The target is the crAss001_48 related protein from Pseudomonas, possibly a single domain of it.

Target sequence: MSQEYIGTKQITGWPFPKDGEEGYKVQYEDGYTSWSPKDVFEKAYIGIGQVKQLPPHVRRMIGEKAQNDDRLAKLTAFIKTPGFRELSAKSQELLTTQARAMGELSEILAERIAL

Starting antibody Fv, numbered sequentially along each chain: VH: EVQLQESGPSLVKPSQTLSLTCSVTGDSITSGVRSWIRKFPGNKLEYMGYITTGGNTKYHPSLKSRISITRDTSKNQYYLQLNSVTTEDTATYYCASRPAKVWGAGTTVTVSS VL: DIVLTQSPATLSVTPGDSVSLSCRASQSVTVHLHWYQQKSHESPRLLIKYIILLESGIPSRFSGSGSGTDFTLSINSVETEDFGMYFCQQSKGFPFTFGGGTKLEIK

Predicted complex (target, then binder):
């Protein structure tokens, strides 16, 4: 019996064309490397900069903020669309409340990272 | 209701130290980030710096050598000290709780000989 | 430092007009762009956080839009109490910075 999983890994990646195709080399924590086409890689990962020298908990906070900010950008874009206005009043209220909470979380994480 | 009020001198001579106090009511100063922001003649705003809930400070790079932000939790006050002022430091000074929401009334400080 | 450039510097309108105020960032601030109003003899008042989110008590005639580097504050049907200064501010990176402001004045 199978079940669904969501990824939680951080990786190291750099642009690396292969056989005329744009893409990235991907290095995992165990040292294994693979290659990913550009579109596939950019849908799966958000860049967080050069953070390997930082303590693991700081790296995790930077990743959390980056993911939150990406989702917040998409949510604020959706809120401005006609599709949002077609949702129920309750859904509109909850999504707007969610956007405010995500903005506040982003600010808190930024302050913690700066300690 | 959270309220902030600036106090301090309205006139400071060049080369002296500007010292301002922000008194906070309706909230503890340690429950959020506390900031100093100033508005120059000509309506330019500058985010001078802040003190975090844990007491850590962050300062605008152009001010870093002469600014200090401190607090006294027993008085529920936090402070701005700006050393070696010049006429270019003439501004209205505001204290603010979390940079986006609550502002004091502002205090105008003139630096003049 | 992230520079925010607001235009126009002054906007003269008649009550009832609809207006748009521009803010451009020197580099992307993603969604970390906020708008303030400052009326004569008052402290700044937060209008909008994160480009689009109206703060409590702000009239619905105010709205925000834009992304990345180009942002707009819109006022639909300006009322007499809306005249004053408007500032954008970014919180993407420290030092946090403000735009130079747009003065909205009666024509």
């Amino acid at each position: 019996m199978s079940q669904e999983y969501i990824g939680t890994k951080q990786i190291t990646g750099w642009p690396f064309p292969k056989d005329g195709e744009e893409g990235y080399k991907v290095q995992y924590e165990d040292g294994y490397t693979s290659w990913s086409p550009k579109d596939v890689f950019e849908k799966a990962y958000i860049g967080i900069g050069q953070v390997k020298q930082l303590p693991p908990h700081v790296r995790r906070m930077i990743g959390e903020k980056a993911q939150n900010d990406d989702r917040l950008a998409k949510l604020t874009a959706f809120i401005k669309t006609p599709g949002f206005r077609e949702l129920s009043a309750k859904s509109q209220e909850l999504l707007t409340t969610q956007a405010r909470a995500m903005g506040e979380l982003s600010e808190i994480l930024a302050e913690r990272i700066a300690l | 209701e959270v309220q902030l009020q600036e106090s301090g001198p309205s006139l400071v001579k060049p080369s002296q130290t500007l010292s301002l106090t922000c008194s906070v009511t309706g909230d503890s100063i340690t429950s959020g980030v506390r900031s100093w922001i100033r508005k120059f003649p000509g309506n330019k705003l500058e985010y001078m710096g802040y003190i975090t809930t844990g007491g850590n400070t962050k300062y605008h790079p152009s001010l870093k050598s002469r600014i200090s932000i401190t607090r006294d939790t027993s008085k529920n006050q936090y402070y701005l000290q700006l050393n070696s002022v010049t006429t270019e430091d003439t501004a209205t000074y505001y204290c603010a709780s979390r940079p986006a929401k609550v502002w004091g009334a502002g205090t105008t400080v003139t630096v003049s000989s | 430092d992230i520079v925010l450039t607001q235009s126009p510097a002054t906007l003269s309108v008649t009550p009832g007009d609809s207006v748009s105020l521009s803010c451009r960032a020197s580099q992307s601030v993603t969604v970390h762009l906020h708008w303030y109003q400052q009326k004569s003899h008052e402290s700044p008042r937060l209008l909008i956080k994160y480009i689009i989110l109206l703060e409590s008590g702000i009239p619905s005639r105010f709205s925000g839009s834009g992304s990345g580097t180009d942002f707009t504050l819109s006022i639909n049907s300006v009322e007499t109490e809306d005249f004053g200064m408007y500032f954008c501010q970014q919180s993407k990176g420290f030092p946090f910075t403000f735009g130079g402001g747009t003065k909205l004045e009666i024509k």

All structures and binding effects described here are predicted by computation, and none has been measured in the laboratory.

The first candidate carries light I52D, and its predicted binding is far worse than that of the starting design, which serves as the template. In CDR-L2, light I52 rests against target T76, I79 and K80. With aspartate there, the complex cannot be modelled with confidence. The likely cause is that a short, charged side chain replaces a branched hydrocarbon on a partly nonpolar helical surface, a loss that the nearby lysine apparently cannot offset. The edit is dropped.

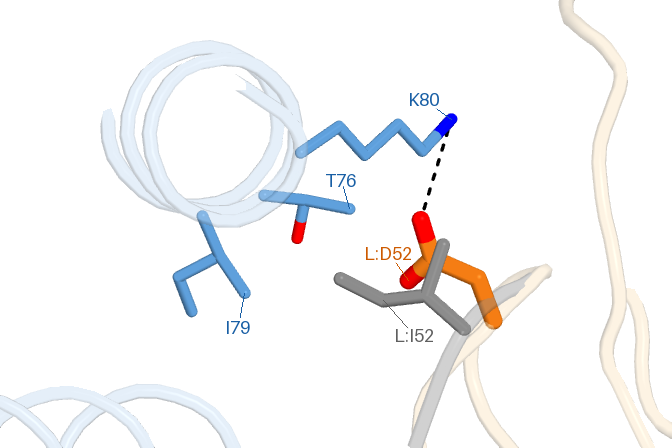
Light I52D is shown with the old side chain in gray, the new one in orange, and target T76, I79 and K80 in blue. Each close-up shows one of several predicted models, with close polar atoms joined by dashes; the discussion ignores those that don't recur across predictions.

For light Y50S, the computed effect is unfavorable for binding. This CDR-L2 tyrosine lies against target G103 and E107, hydrogen bonding to the G103 backbone and to E107. The serine candidate has no reliable placement on the target. Serine keeps a hydroxyl but probably lacks the reach and ring surface to cover the space over a helical glycine. The template keeps tyrosine.

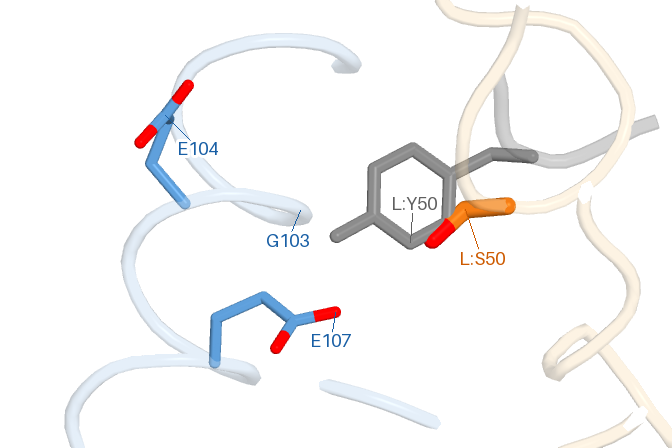
Light Y50S is shown with target G103, E104 and E107.

Against the target, the light L54D candidate is predicted to perform on par with the template. Light L54, in CDR-L2, hydrogen bonds to target R100 through its backbone. Aspartate preserves that bond and adds a salt bridge to the same arginine, but the cost of stripping water from both charges may cancel the attraction. Leucine stays.

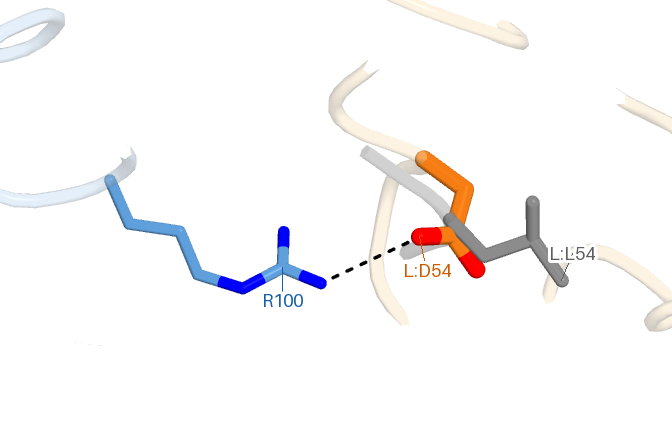
Light L54D is shown beside target R100.

Light H32L + light I52L gives a predicted impairment in binding. In the template, light H32 of CDR-L1 only grazes target K65, D69 and S106, while light I52 sits on target T76, I79 and K80. The candidate yields no dependable bound structure. Removing a polar group near charged residues could hurt, as could shifting the branch point at light position 52, but the two effects cannot be separated. Neither edit is kept.

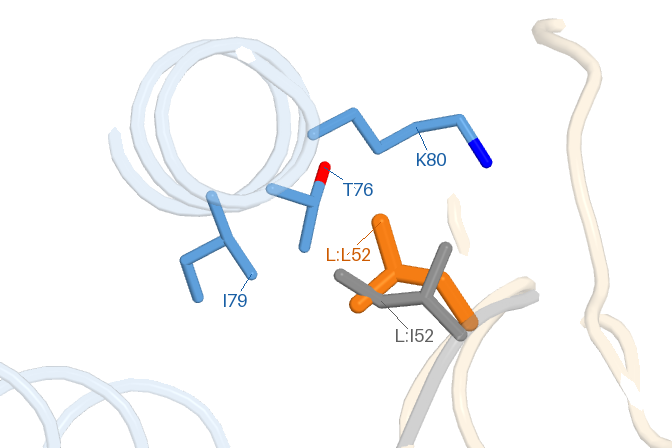
Light I52L is shown with target T76, I79 and K80.

In terms of binding the target, heavy G54E + light V31A is expected to make the antibody superior to the template. Heavy G54 in CDR-H2 has no persistent contact, whereas glutamate just reaches target L115. In CDR-L1, light A31 meets target L72 and A73 as valine did, and the neighboring light H32 gains a hydrogen bond to target S106. The smaller side chain may let this loop settle closer, although neither edit can be credited alone. Both enter the template.

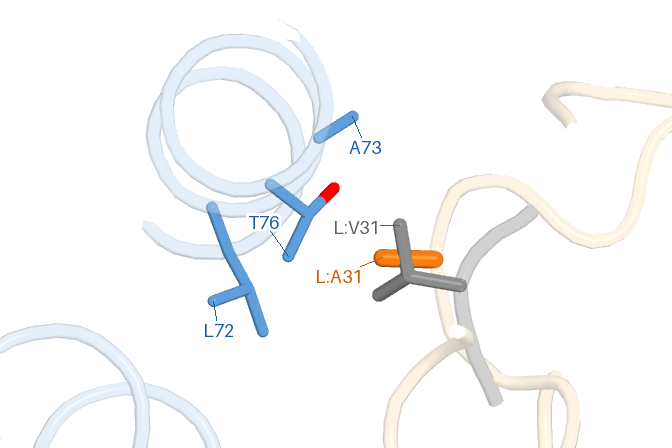
Light V31A is shown with target L72, A73 and T76.

When it comes to heavy E54D + light K49R, modelled binding gets far worse. Heavy E54 makes only glancing contact with target L115. Light K49, a framework residue that pairs with target E107 in the starting design, lies near the like charge of target R100 in this template. No trustworthy complex emerges for the candidate. A bulkier cation might aggravate the repulsion, but this comparison does not isolate it. The template is unchanged.

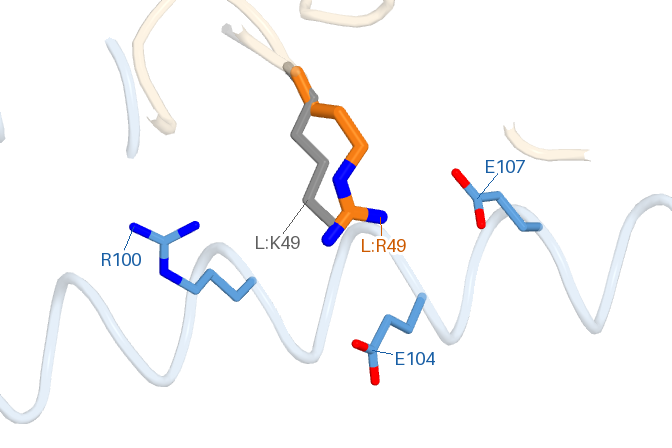
Light K49R is shown with target R100, E104 and E107.

For light L53F, the predicted effect is strongly unfavorable for binding. Light L53 of CDR-L2 nestles against target A99 and R100, and with phenylalanine the antibody's placement becomes uncertain. Both side chains are hydrophobic, which suggests that size or shape matters here. Leucine is retained.

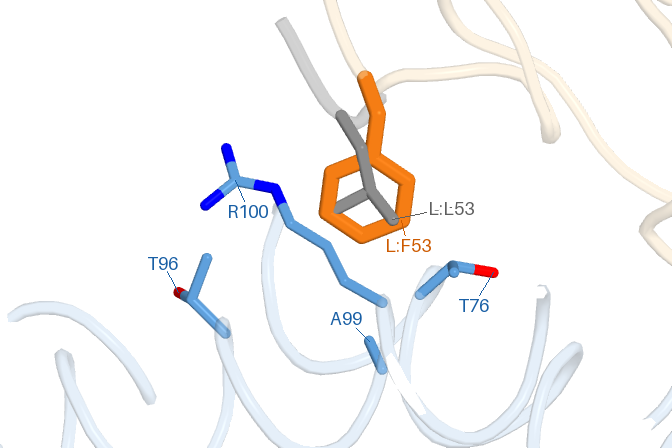
Light L53F is shown with target T76, T96, A99 and R100.

Against the target, the light H32N candidate is computed to perform better than the template. Histidine contacts target D69 and hydrogen bonds to target S106, whereas asparagine hydrogen bonds to target K65 and D69. Its amide offers both an acceptor and a donor, which plausibly suits this pair of opposite charges.

The interface also shifts elsewhere. Heavy T52 meets target A114, light T30 meets target D69, and light K49 forms a salt bridge with target E107. Heavy V33 and P99 lose their packing against target E111 and E107, respectively, and light Y50 loses its bond to the target G103 backbone. The gain may reflect this whole rearrangement, and the edit is carried forward.

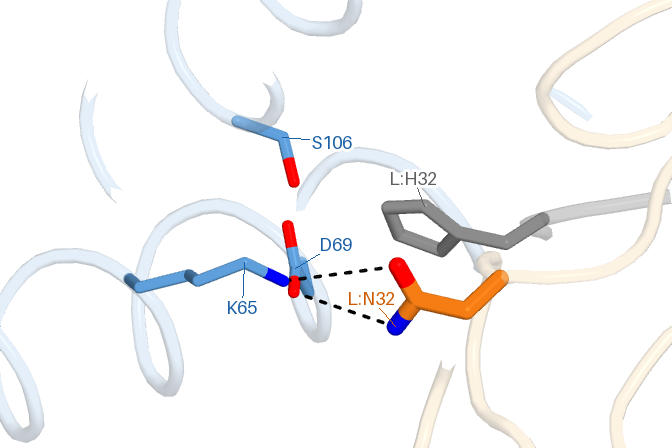
Light H32N is shown with target K65, D69 and S106.

Heavy P99F gives a predicted improvement in binding. The CDR-H3 proline merely brushes target E107, while phenylalanine lies against target A110 and E111. The ring probably covers the alanine methyl group and the aliphatic part of the glutamate, and removing proline may also free the loop backbone. This candidate becomes the template.

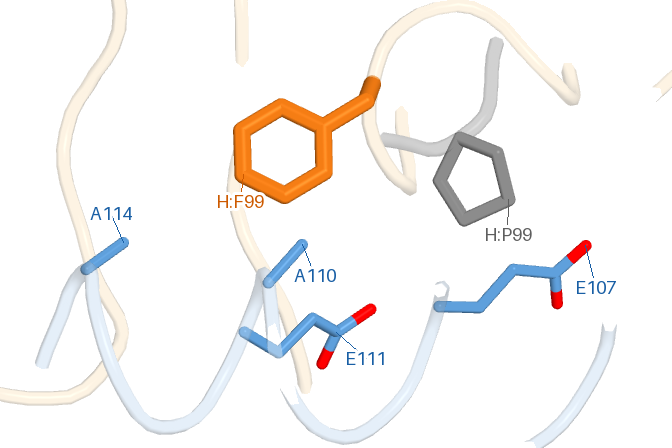
Heavy P99F is shown with target E107, A110, E111 and A114.

In terms of predicted binding, heavy R98A leaves the antibody on par with the template. This CDR-H3 arginine has marginal contact with target E111, and alanine has no lasting contact at all. Despite their opposite charges, the arginine and glutamate seem to contribute little as a pair. The edit is not adopted.

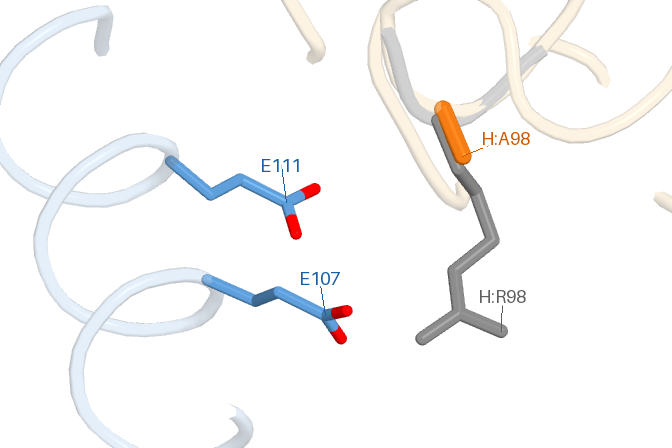
Heavy R98A is shown with target E107 and E111.

When it comes to heavy E54D alone, computed binding stays about where it was. Both acids rest against target L115, so the extra methylene of glutamate appears unimportant. This points toward light K49R as the source of the earlier paired loss, although the template has changed since then. Heavy E54 remains.

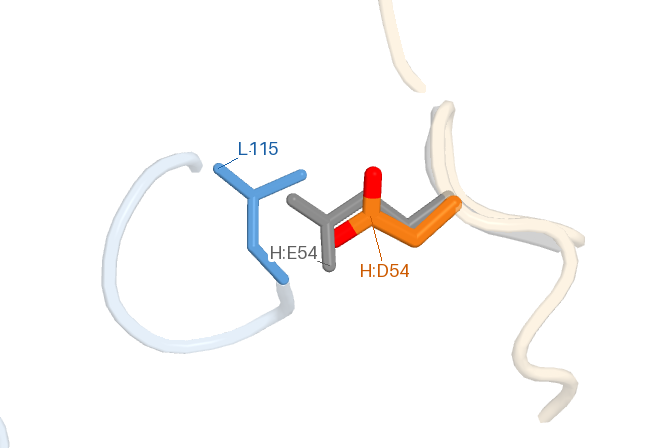
Heavy E54D is shown beside target L115.

For light N32D, the modelled effect is unfavorable for binding. The hydrogen bonds from asparagine to target K65 and D69 give way to a salt bridge with K65 and a close approach to the negative charge of D69. Light S65 also gains contact with target K80. Repulsion and the loss of the amide donor probably outweigh these additions, and the template keeps asparagine.

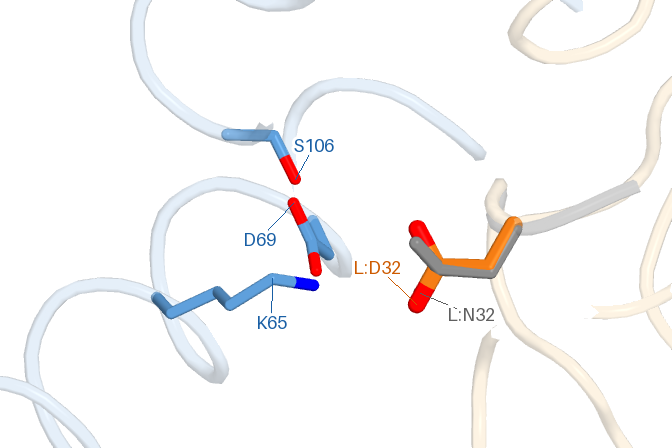
Light N32D is shown with target K65, D69 and S106.

Against the target, the light T30R + light L53F candidate is predicted to perform worse than the template. In CDR-L1, light T30 contacts target D69, while the longer arginine spans target D69 and D70 and hydrogen bonds to the target G47 backbone. Light F53 keeps the contacts of leucine with target A99 and R100, but adjacent light L54 loses its backbone bond to that arginine. The ring may displace CDR-L2, which would fit its earlier result alone, though the contribution of light T30R is unresolved. Both edits are dropped.

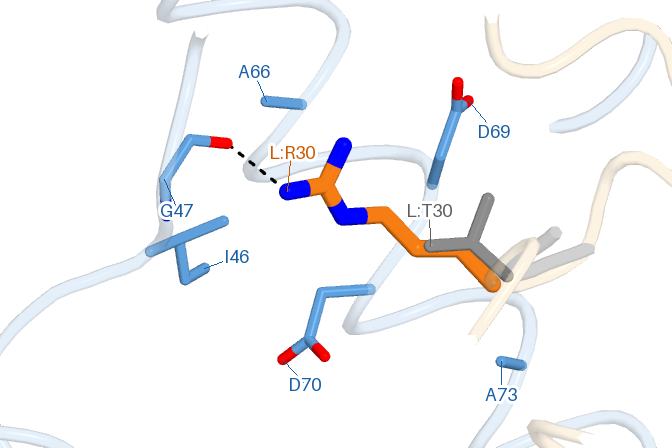
Light T30R is shown with nearby target residues, including G47, D69 and D70.

Heavy K101G is a probable wash for predicted binding. The CDR-H3 lysine only skims target E107, and glycine makes no consistent contact, so there is apparently little to lose. The template retains lysine.

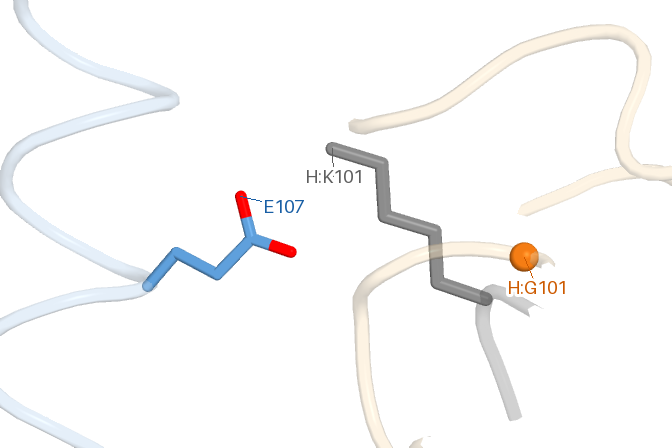
Heavy K101G is shown beside target E107.

In terms of binding the target, light N32H is expected to make the antibody inferior to the template. Histidine gives up the hydrogen bonds to target K65 and D69, again leaning on D69 and bonding to target S106. Heavy V33 returns to target E111, and light Y50 hydrogen bonds to the target G103 backbone and to target E107. However, heavy F99 loses target A110 and E111, and light T30 loses target D69. Light position 32 thus seems to influence how both chains sit on the target. Asparagine stays.

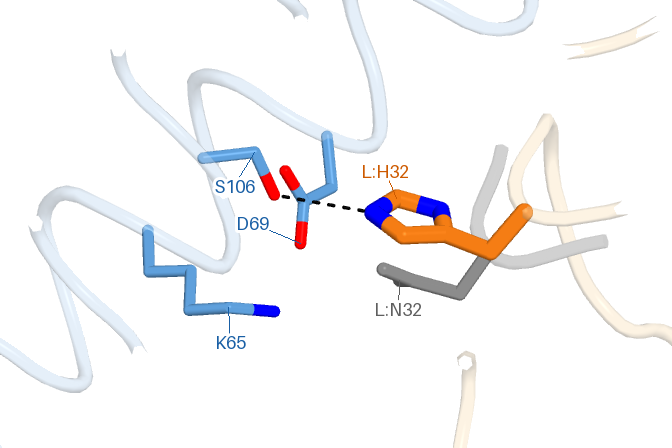
Light N32H is shown with target K65, D69 and S106.

The best design overall carries heavy G54E + heavy P99F + light V31A + light H32N. Its interface is modelled with confidence, and its predicted binding is far better than that of the starting design.

Final sequence: VH: EVQLQESGPSLVKPSQTLSLTCSVTGDSITSGVRSWIRKFPGNKLEYMGYITTEGNTKYHPSLKSRISITRDTSKNQYYLQLNSVTTEDTATYYCASRFAKVWGAGTTVTVSS VL: DIVLTQSPATLSVTPGDSVSLSCRASQSVTANLHWYQQKSHESPRLLIKYIILLESGIPSRFSGSGSGTDFTLSINSVETEDFGMYFCQQSKGFPFTFGGGTKLEIK

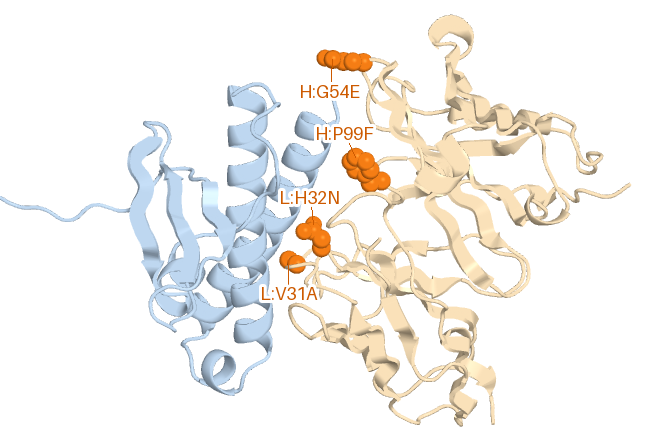
The final complex is shown with the target in pale blue, the antibody in pale orange, and side chains that differ from the start as orange spheres.

The predictions favor a binder that preserves the fit of CDR-L2 against the target helices. This means an aromatic light Y50 over target L72, G103, S106 and E107, a branched, nonpolar light I52 on target T76, I79 and K80, and an aliphatic light L53 on target A99 and R100. Around them, the backbones of light L54 and G64 hydrogen bond to target R100 and K80, respectively, and light K49 pairs with target E107.

The clearest predicted gains come from a neutral amide at light position 32, bridging target K65 and D69, and an aromatic ring at heavy position 99, covering target A110 and E111. A small light A31 and an acidic heavy residue 54 are supported only as a pair. CDR-H2 completes the interface, with heavy Y50 and T52 on target A114 and heavy E54 and N56 at target L115.

The predictions disfavor aspartate at light position 52, serine at light 50, phenylalanine at light 53, and aspartate or histidine at light 32, with a less certain warning against arginine at light 49. Adding a salt bridge at light 54 or removing the marginal positive charges at heavy 98 and 101 changes little, so close fit and matched hydrogen bonding appear more useful here than extra charge pairs.